# An antibody Fv against a plant proteinase inhibitor

The target was a proteinase inhibitor from a flowering plant (Mesangiospermae), possibly a single domain of a larger protein.

Target sequence: MSGPHCFGKQAWPELLGEKAEVAKETIERENPSVRARFIKQGHYRTMDYRCDRVWVWTTEGQTGVVVEVPKVG

Starting Fv, heavy and light variable domains: VH: QVQLVQSGAEVKKPGSSVKVSCKASGYTFSDFELHWVRQAPGQGLEWMGVILISSGDPDYNQRFKGRVTITADESTSTAYMELSSLRSEDTAVYYCARQKDYVDFLAYWGQGTLVTVSS VL: DIVMTQTPLSLSVTPGQPASISCRSSRSLLNIRGNNQLHWYLQKPGQSPQLLIYKASNRNIGVPDRFSGSGSGTDFTLKISRVEAEDVGVYYCSQKYQELETFGQGTKLEIK

Modelled complex:
């Protein structure tokens, strides 16, 4: 069965522990087809899957540090 | 009952700004996103942007880049959309809307706010 | 951007008769999990849009079963098996395959 395909880099394990702003800049530079979306740890995201989005869990929302490996989805 | 109640109609001059509010009730405000969609008279729907309440993280339709600012105040359960440098083509009804549960389609809509920009 | 094209743009229907609205997208809306990110809204006169169908074929709560959605990929259809007076309004398809939601131009349904 043919499904949609996401292009470019799909995960950023190297950004774990990085500052939120640096992570967003890096993700969007390395894959121009995605937008990084900050979510504060302990909160939920939508359960849908999209190729144009990278959820970035951080300690303080738009600030703080990355607490999970950012991945496309 | 999920409710989204918006501020009243506004008449603005070209070049000014407008800030529309959307007060939410009936759910935990920080658990969801709020979207803004507008509709010019006699026209279809145009998505403007979204804010994830818990982080305050907005994302915008690039057509409005630099002119739209979406914010939220958790203490009052209120989201705001501010549109600057208004033009006559910005005359529209502006809606706030929330997704259904934790999925990304808009099930709950505010009543709409007419913004008229007259030269 | 993903362009959504609706046909027809206007329908005039005798009460009790069926109606069918087509929506085409400029790219496939089928995501990697096998779900079509295609939704249908109805905007009744003087009202805010209301969700009718999500993910191509799922009726939202409270939507009568005379409404059905079908299709996959780029071609989608909304059907009303027996049109009633309360069905008057403008029907929009939308895609949320991307964060940038885009809508069809709308199909105005009127009663003859």
């Amino acid at each position: 069965m043919s499904g949609p395909h996401c292009f470019g880099k799909q995960a950023w394990p190297e950004l774990l522990g990085e500052k939120a702003e640096v992570a967003k800049e890096t993700i969007e530079r390395e894959n121009p087809s995605v937008r990084a979306r900050f979510i504060k740890q302990g909160h939920y995201r939508t359960m849908d899957y999209r190729c144009d989005r990278v959820w970035v869990w951080t300690t303080e929302g738009q600030t703080g540090v990355v607490v999970e490996v950012p991945k496309v989805g | 009952q999920v409710q989204l109640v918006q501020s009243g109609a506004e008449v603005k001059k070209p070049g000014s700004s407008v800030k529309v509010s959307c007060k939410a009730s009936g759910y935990t405000f920080s658990d969801f996103e709020l979207h803004w969609v507008r509709q010019a008279p006699g026209q279809g729907l145009e998505w403007m942007g979204v804010i994830l309440i818990s982080s305050g993280d907005p994302d915008y339709n690039q057509r409005f880049k630099g002119r739209v600012t979406i914010t939220a105040d958790e203490s009052t359960s209120t989201a705001y959309m501010e549109l600057s440098s208004l033009r006559s083509e910005d005359t529209a009804v502006y809606y706030c809307a929330r997704q259904k549960d934790y999925v990304d389609f808009l099930a709950y809509w505010g009543q709409g706010t007419l913004v008229t920009v007259s030269s | 951007d993903i362009v959504m094209t609706q046909t027809p743009l206007s329908l005039s229907v005798t009460p009790g008769q069926p109606a069918s609205i087509s929506c085409r997208s400029s790219r496939s809306l089928l995501n990697i999990r096998g779900n079509n990110q295609l939704h249908w809204y109805l905007q009744k006169p003087g009202q805010s849009p209301q969700l009718l169908i999500y993910k191509a074929s799922n009726r939202n709560i409270g939507v009568p079963d005379r409404f059905s959605g079908s299709g996959s990929g780029t071609d989608f259809t909304l059907k009303i098996s027996r049109v009633e007076a309360e069905d008057v309004g403008v029907y929009y398809c939308s895609q949320k395959y991307q964060e940038l939601e885009t809508f069809g131009q709308g199909t105005k349904l009127e009663i003859k």

The site centred on a strand running from R35 to K40 and the following loop, from H43 to D52. W55, G61, Q62 and the N-terminal segment around P4 lay at its edges. It offered charged side chains, hydrophobic patches and accessible backbone.

Binder residues carry the prefix H: or L: for the heavy or light chain, and unprefixed residues belong to the target. Numbering is sequential along each chain and follows no antibody scheme. Each trial mutated the best design so far, called the parent. All structures and binding outcomes here were computed predictions, with nothing measured in an assay.

## Trial 1: H:V50I/L:E99Y

H:V50, in CDR-H2, only grazed R37. L:E99, in CDR-L3, formed salt bridges with R37 and R50 and a backbone hydrogen bond to D52. Carrying these mutations, the Fv was predicted to be a weaker binder than the parent, which was retained.

H:I50 still hardly reached R37. L:Y99 lay against both arginines and hydrogen-bonded to R37, while L:R33 lost its bond to the M47 backbone. A bulky ring may have fitted poorly between the arginines, although the paired mutation left the cause uncertain.

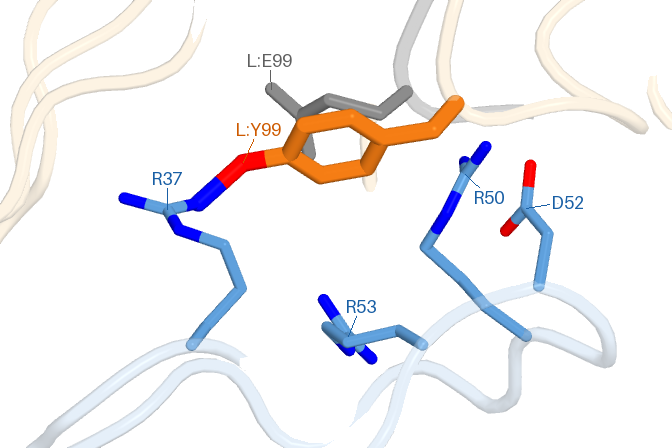
L:E99Y beside R37, R50 and D52, with the old side chain gray, the new one orange and target residues blue. Here and below, any dashes link polar atoms that lie close in one sampled model; the text goes by what most predictions agree on, which may be fewer bonds.

## Trial 2: L:N31D

L:N31, in CDR-L1, made glancing contact with P4 and Y49. Predicted affinity stayed essentially flat, and the parent stood.

L:D31 merely brushed Y49. Aspartate is nearly the same shape as asparagine, and its charge apparently found no partner.

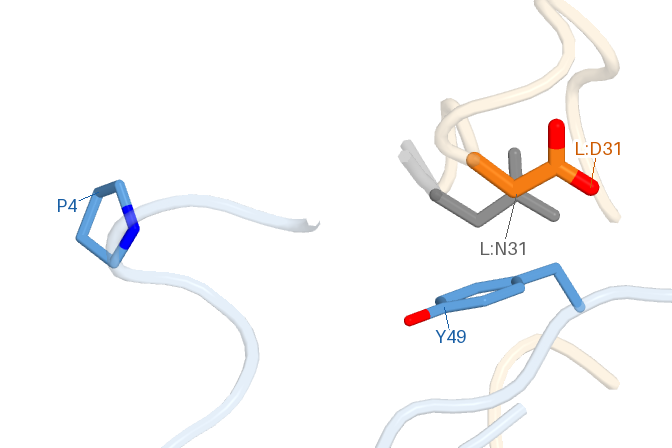
L:N31D with P4 and Y49.

## Trial 3: L:I32P/L:E99Q

L:I32, in CDR-L1, rested on P4 and Y49, and L:E99 paired with R37 and R50. The variant's computed affinity increased, and it became the parent.

L:P32 kept the old contacts and reached C51 as well. L:Q99 gave up the salt bridges but still lay against R50 and bonded through its backbone to D52. Proline may have stiffened the loop while fitting the hydrophobic patch more closely. Neither mutation was tested alone, but the charge at L:99 was evidently dispensable in this combination.

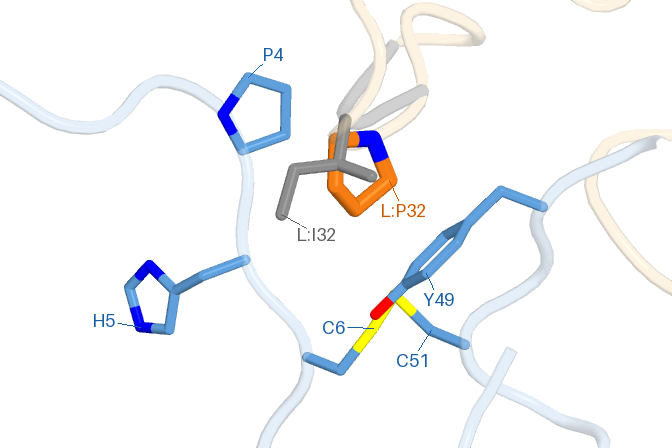
L:I32P with P4, C6, Y49 and C51.

## Trial 4: H:L52H/H:S55T

In CDR-H2, H:L52 leaned on I39. H:S55 hydrogen-bonded to the F38 backbone, touched G61 and bonded through its own backbone to Q62. These mutations yielded a binder predicted to grip far less firmly, and they were dropped.

H:H52 added contact with W55 and a bond to the Y44 backbone. H:T55 touched I39 but lost the F38 bond, despite retaining a hydroxyl. Its extra methyl may have misaligned that hydroxyl, or the polar imidazole may have suited its hydrophobic neighbours poorly.

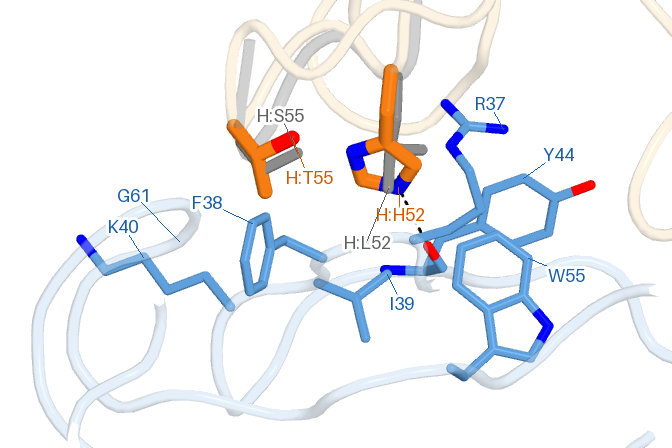
H:L52H/H:S55T with F38, I39, Y44, W55 and G61.

## Trial 5: H:S54H/H:G56Q/H:D104Q

H:S54 sat against H43, and the H:G56 backbone bonded to Q62. H:D104, in CDR-H3, formed a salt bridge with R50 but lay near the like-charged D48. The variant was expected to bind less strongly and was set aside.

H:H54 reached I39 and the Y44 backbone, H:Q56 kept the Q62 bond, and H:Q104 exchanged the salt bridge for a hydrogen bond to T46. Meanwhile H:S55, H:D57 and H:D59 lost packing against G61, F38 and R37, respectively. Larger side chains may have displaced CDR-H2, though no single mutation could be blamed.

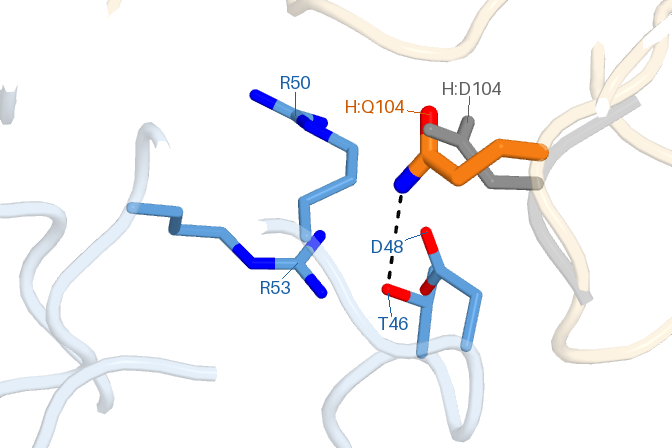
H:D104Q with T46, D48 and R50.

## Trial 6: L:N31Q

In the current parent, L:N31 hydrogen-bonded to the Y49 backbone. With glutamine there, the Fv was probably a weaker binder in the model, so asparagine stayed.

L:Q31 lost the bond and only skimmed Y49 and R50. The extra methylene likely put the amide out of position. Together with the earlier tolerance of aspartate, this suggested that length mattered here.

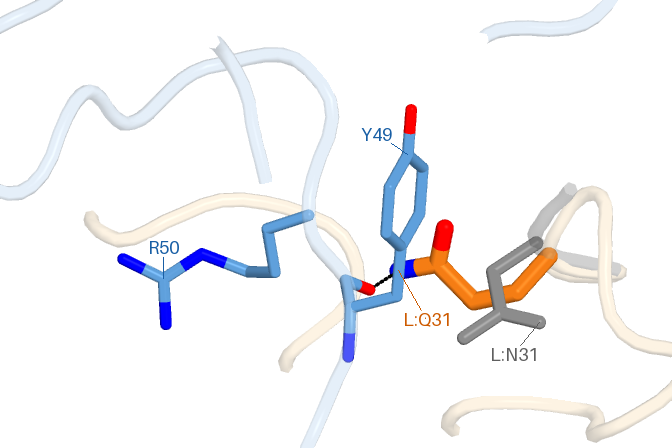
L:N31Q with Y49 and R50.

## Trial 7: H:S55M/H:Y102R

H:S55 bonded to the F38 backbone. H:Y102, in CDR-H3, packed against Y44 and shared a backbone hydrogen bond with M47. Predicted affinity fell steeply, and the parent was kept.

The variant could not be placed reliably on the target, so its contacts were unknown. Methionine removed a small hydroxyl, and arginine replaced an aromatic ring with a flexible cation near an arginine-rich surface. Either could have disrupted the fit.

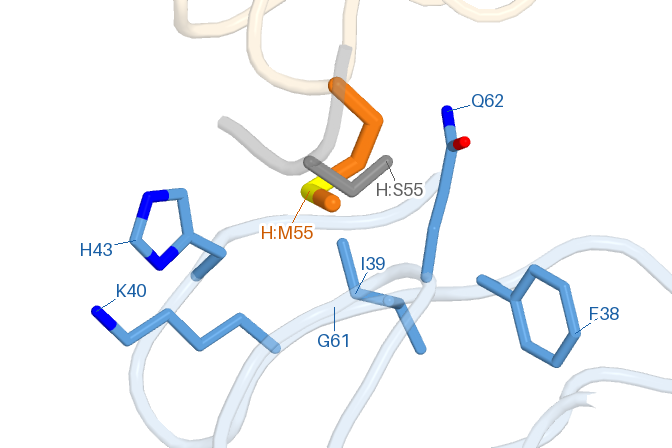
H:S55M with F38, I39, G61 and Q62.

## Trial 8: H:G56I

H:G56 contacted Q62 through a backbone hydrogen bond. The variant's modelled affinity roughly matched that of the parent, which remained in place.

H:I56 preserved the bond, as a main-chain interaction can when the side chain changes. Nearby, H:L52 gained contact with R37, while H:E33 lost its salt bridge to R37 and H:S55 its bond to Q62. These shifts may have offset one another.

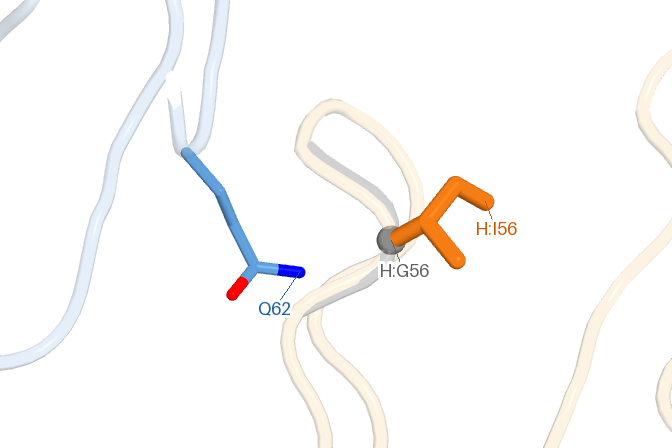
H:G56I with Q62.

## Trial 9: H:S30G/L:L30V

H:S30, in CDR-H1, lightly touched H43, and L:L30, in CDR-L1, packed against P4. The resulting binder was predicted to grip about as firmly as the parent and was not adopted.

H:G30 made a backbone hydrogen bond to H43, whereas the shorter L:V30 had no consistent contact. L:P32 also lost P4, and H:S54 gained a bond to the K40 backbone. Both mutated positions seemed peripheral, though gains could have masked losses.

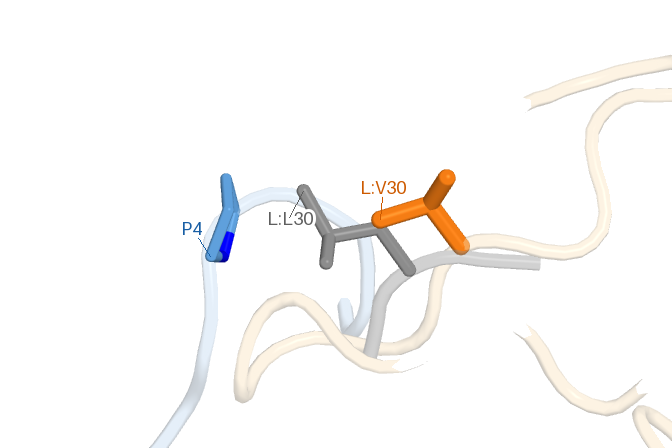
L:L30V with P4.

## Trial 10: H:G56I/H:V103S/L:N60H

H:G56 bonded to Q62, H:V103 in CDR-H3 grazed T46, and L:N60 in CDR-L2 had no stable contact. The variant was predicted to bind more strongly, and all three mutations were carried forward.

Direct contacts at these positions were unchanged. Elsewhere, the shifts of trial 8 recurred, H:S54 bonded to the K40 backbone, and H:D104 lost its salt bridge to R50. Since H:G56I alone had been neutral, the gain probably needed at least one of the other mutations. The contacts did not clearly explain it.

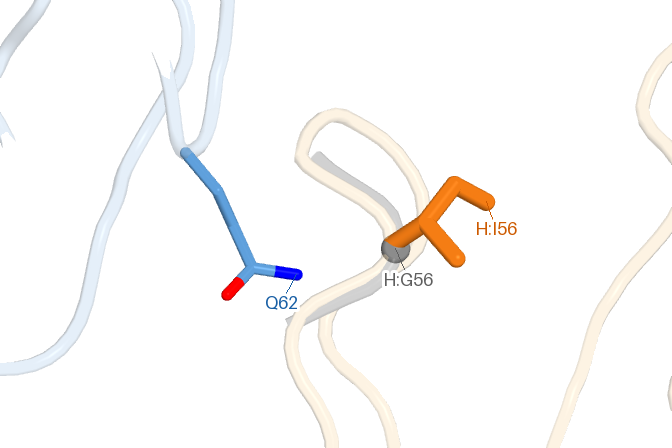
H:G56I with Q62.

## Trial 11: H:I56N/L:N31Y/L:P32E

H:I56 bonded to Q62, L:N31 bonded to the Y49 backbone, and L:P32 nestled against P4, Y49 and C51. Carrying these mutations, the Fv was predicted to be a much weaker binder, and the parent stood.

No trustworthy binding geometry emerged. Because H:56 had accepted both glycine and isoleucine, CDR-L1 was the likelier source of trouble. Tyrosine put a large ring where short residues had served, and glutamate brought charge to a hydrophobic patch.

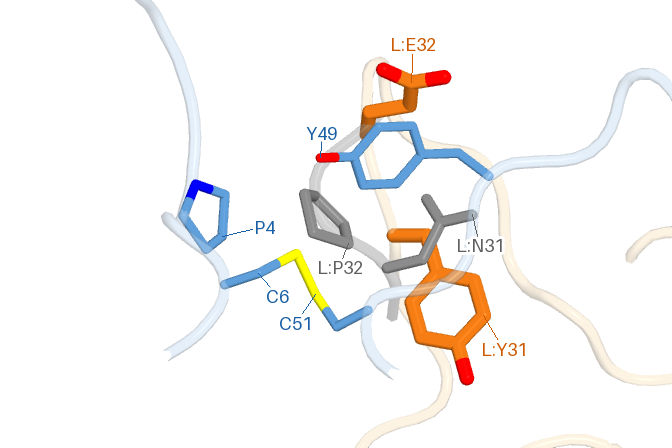
L:N31Y/L:P32E laid onto the parent's pose, with P4, C6, Y49 and C51.

## Trial 12: H:L52I

H:L52 now packed against R37, I39 and W55. Computed affinity went up, and the variant became the parent.

H:I52 kept R37 and W55 but no longer packed against I39. Isoleucine is as large as leucine but branches closer to the backbone, so it may have fitted better or steadied the loop. The contacts alone did not account for the gain.

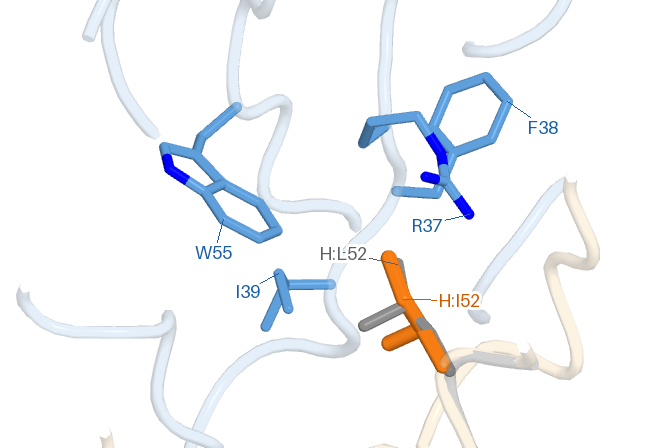
H:L52I with R37, I39 and W55.

## Trial 13: L:R33K

L:R33, in CDR-L1, lay against Y49. The variant's predicted affinity was level with the parent's, and arginine was retained.

L:K33 packed against the same ring. Both residues offer a long aliphatic stem and a positive tip, so the guanidinium group itself seemed unnecessary.

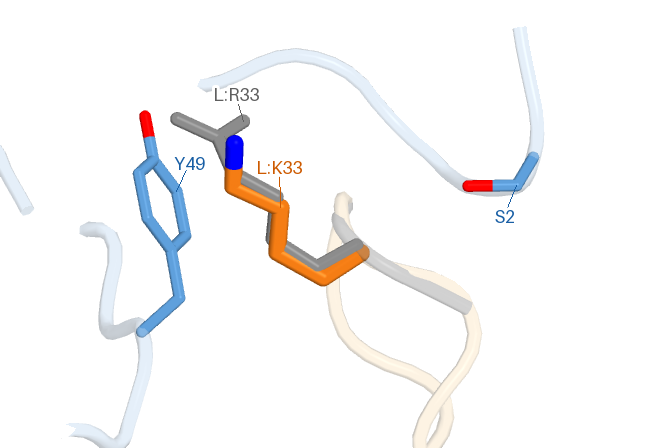
L:R33K with S2 and Y49.

## Trial 14: H:S30T/H:D104E/L:Y97R

H:S30 hydrogen-bonded to H43, H:D104 lay against D48, and L:Y97 in CDR-L3 just reached R50. These mutations gave a binder expected to hold about as firmly, so the parent was unchanged.

H:T30 bonded to H43 through its backbone, H:E104 remained beside the like-charged D48, and L:R97 only brushed G3, P4, R50 and C51. The substitutions apparently neither built a substantial contact nor relieved the charge mismatch.

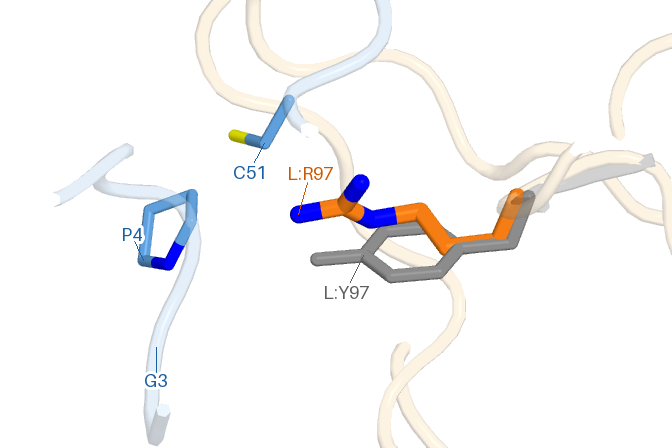
L:Y97R with G3, P4 and C51.

## Trial 15: H:S54M/L:R33S

H:S54 bonded to the K40 backbone and sat against H43, while L:R33 rested on Y49. The variant was predicted to bind far less strongly and was discarded.

Its position on the target was too uncertain to assign contacts. Methionine could not make the hydroxyl's bond and may have crowded the site, while serine was probably too short to cover Y49. Their effects could not be separated.

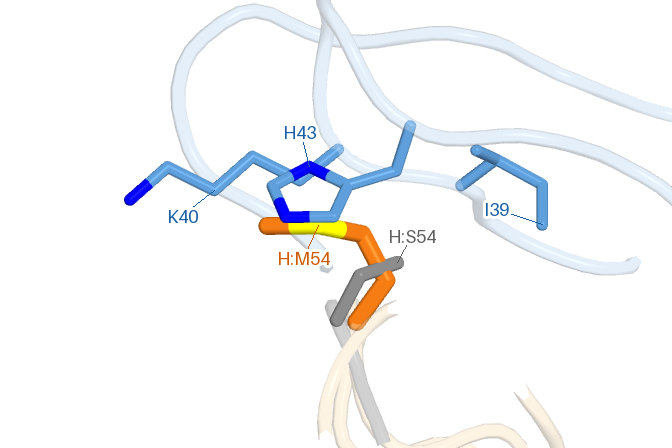
H:S54M laid onto the parent's pose, with I39, K40 and H43.

## Trial 16: H:I52D

H:I52 packed against R37 and W55. With aspartate there, the Fv was predicted to be a weaker binder, and isoleucine stayed.

H:D52 only grazed R37, F38 and I39. It formed no salt bridge with R37, although H:E33 regained one. The position seemed to need hydrophobic bulk, consistent with leucine and isoleucine both serving and the histidine-containing variant faring poorly.

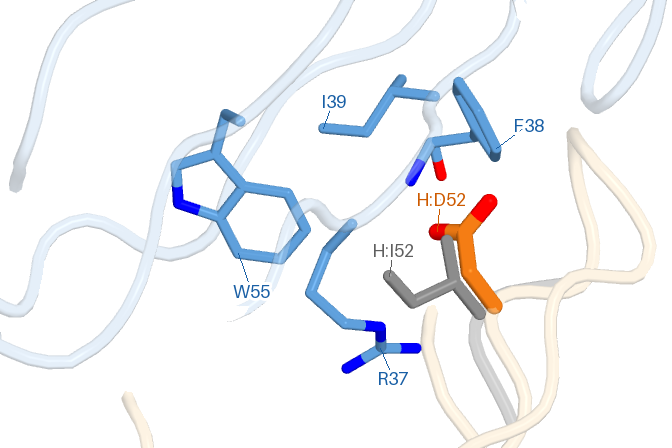
H:I52D with R37, F38, I39 and W55.

## The final design

The best design came from trial 12 and carried H:L52I/H:G56I/H:V103S/L:I32P/L:E99Q/L:N60H. It was predicted to bind far better than the starting Fv, with a confidently modelled interface.

Final sequence: VH: QVQLVQSGAEVKKPGSSVKVSCKASGYTFSDFELHWVRQAPGQGLEWMGVIIISSIDPDYNQRFKGRVTITADESTSTAYMELSSLRSEDTAVYYCARQKDYSDFLAYWGQGTLVTVSS VL: DIVMTQTPLSLSVTPGQPASISCRSSRSLLNPRGNNQLHWYLQKPGQSPQLLIYKASNRHIGVPDRFSGSGSGTDFTLKISRVEAEDVGVYYCSQKYQQLETFGQGTKLEIK

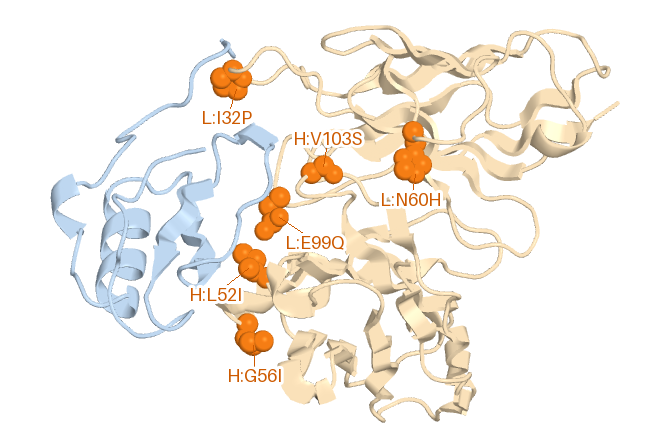
The final complex, with the target pale blue, the binder pale orange and side chains that differ from the start as orange spheres.

## What the predictions favor against this target

Along the R35–K40 strand, the predictions favored a closely fitted CDR-H2. H:52 did best with isoleucine against R37 and W55. Serines at H:54 and H:55 bonded to the K40 and F38 backbone, while H:56 reached Q62 through its main chain and accepted a larger side chain. H:D57 and H:D59 paired with R37 and R35, but were never mutated to test their importance.

Along the following loop, H:Y102 provided an aromatic contact with Y44 and a backbone bond to M47. The favored CDR-L1 had a short polar residue at L:31, proline at L:32 against P4, Y49 and C51, and arginine or lysine at L:33. Neutral glutamine served at L:99 beside R50 and D52.

The predictions argued against aspartate at H:52 and glutamine at L:31. From combined mutations only, they also cautioned against enlarging H:54 or H:55, replacing H:Y102 with arginine, putting charge at L:32, shortening L:33 or placing tyrosine at L:31 or L:99. Overall, hydrophobic fit and well-placed backbone hydrogen bonds appeared to matter more than keeping every salt bridge.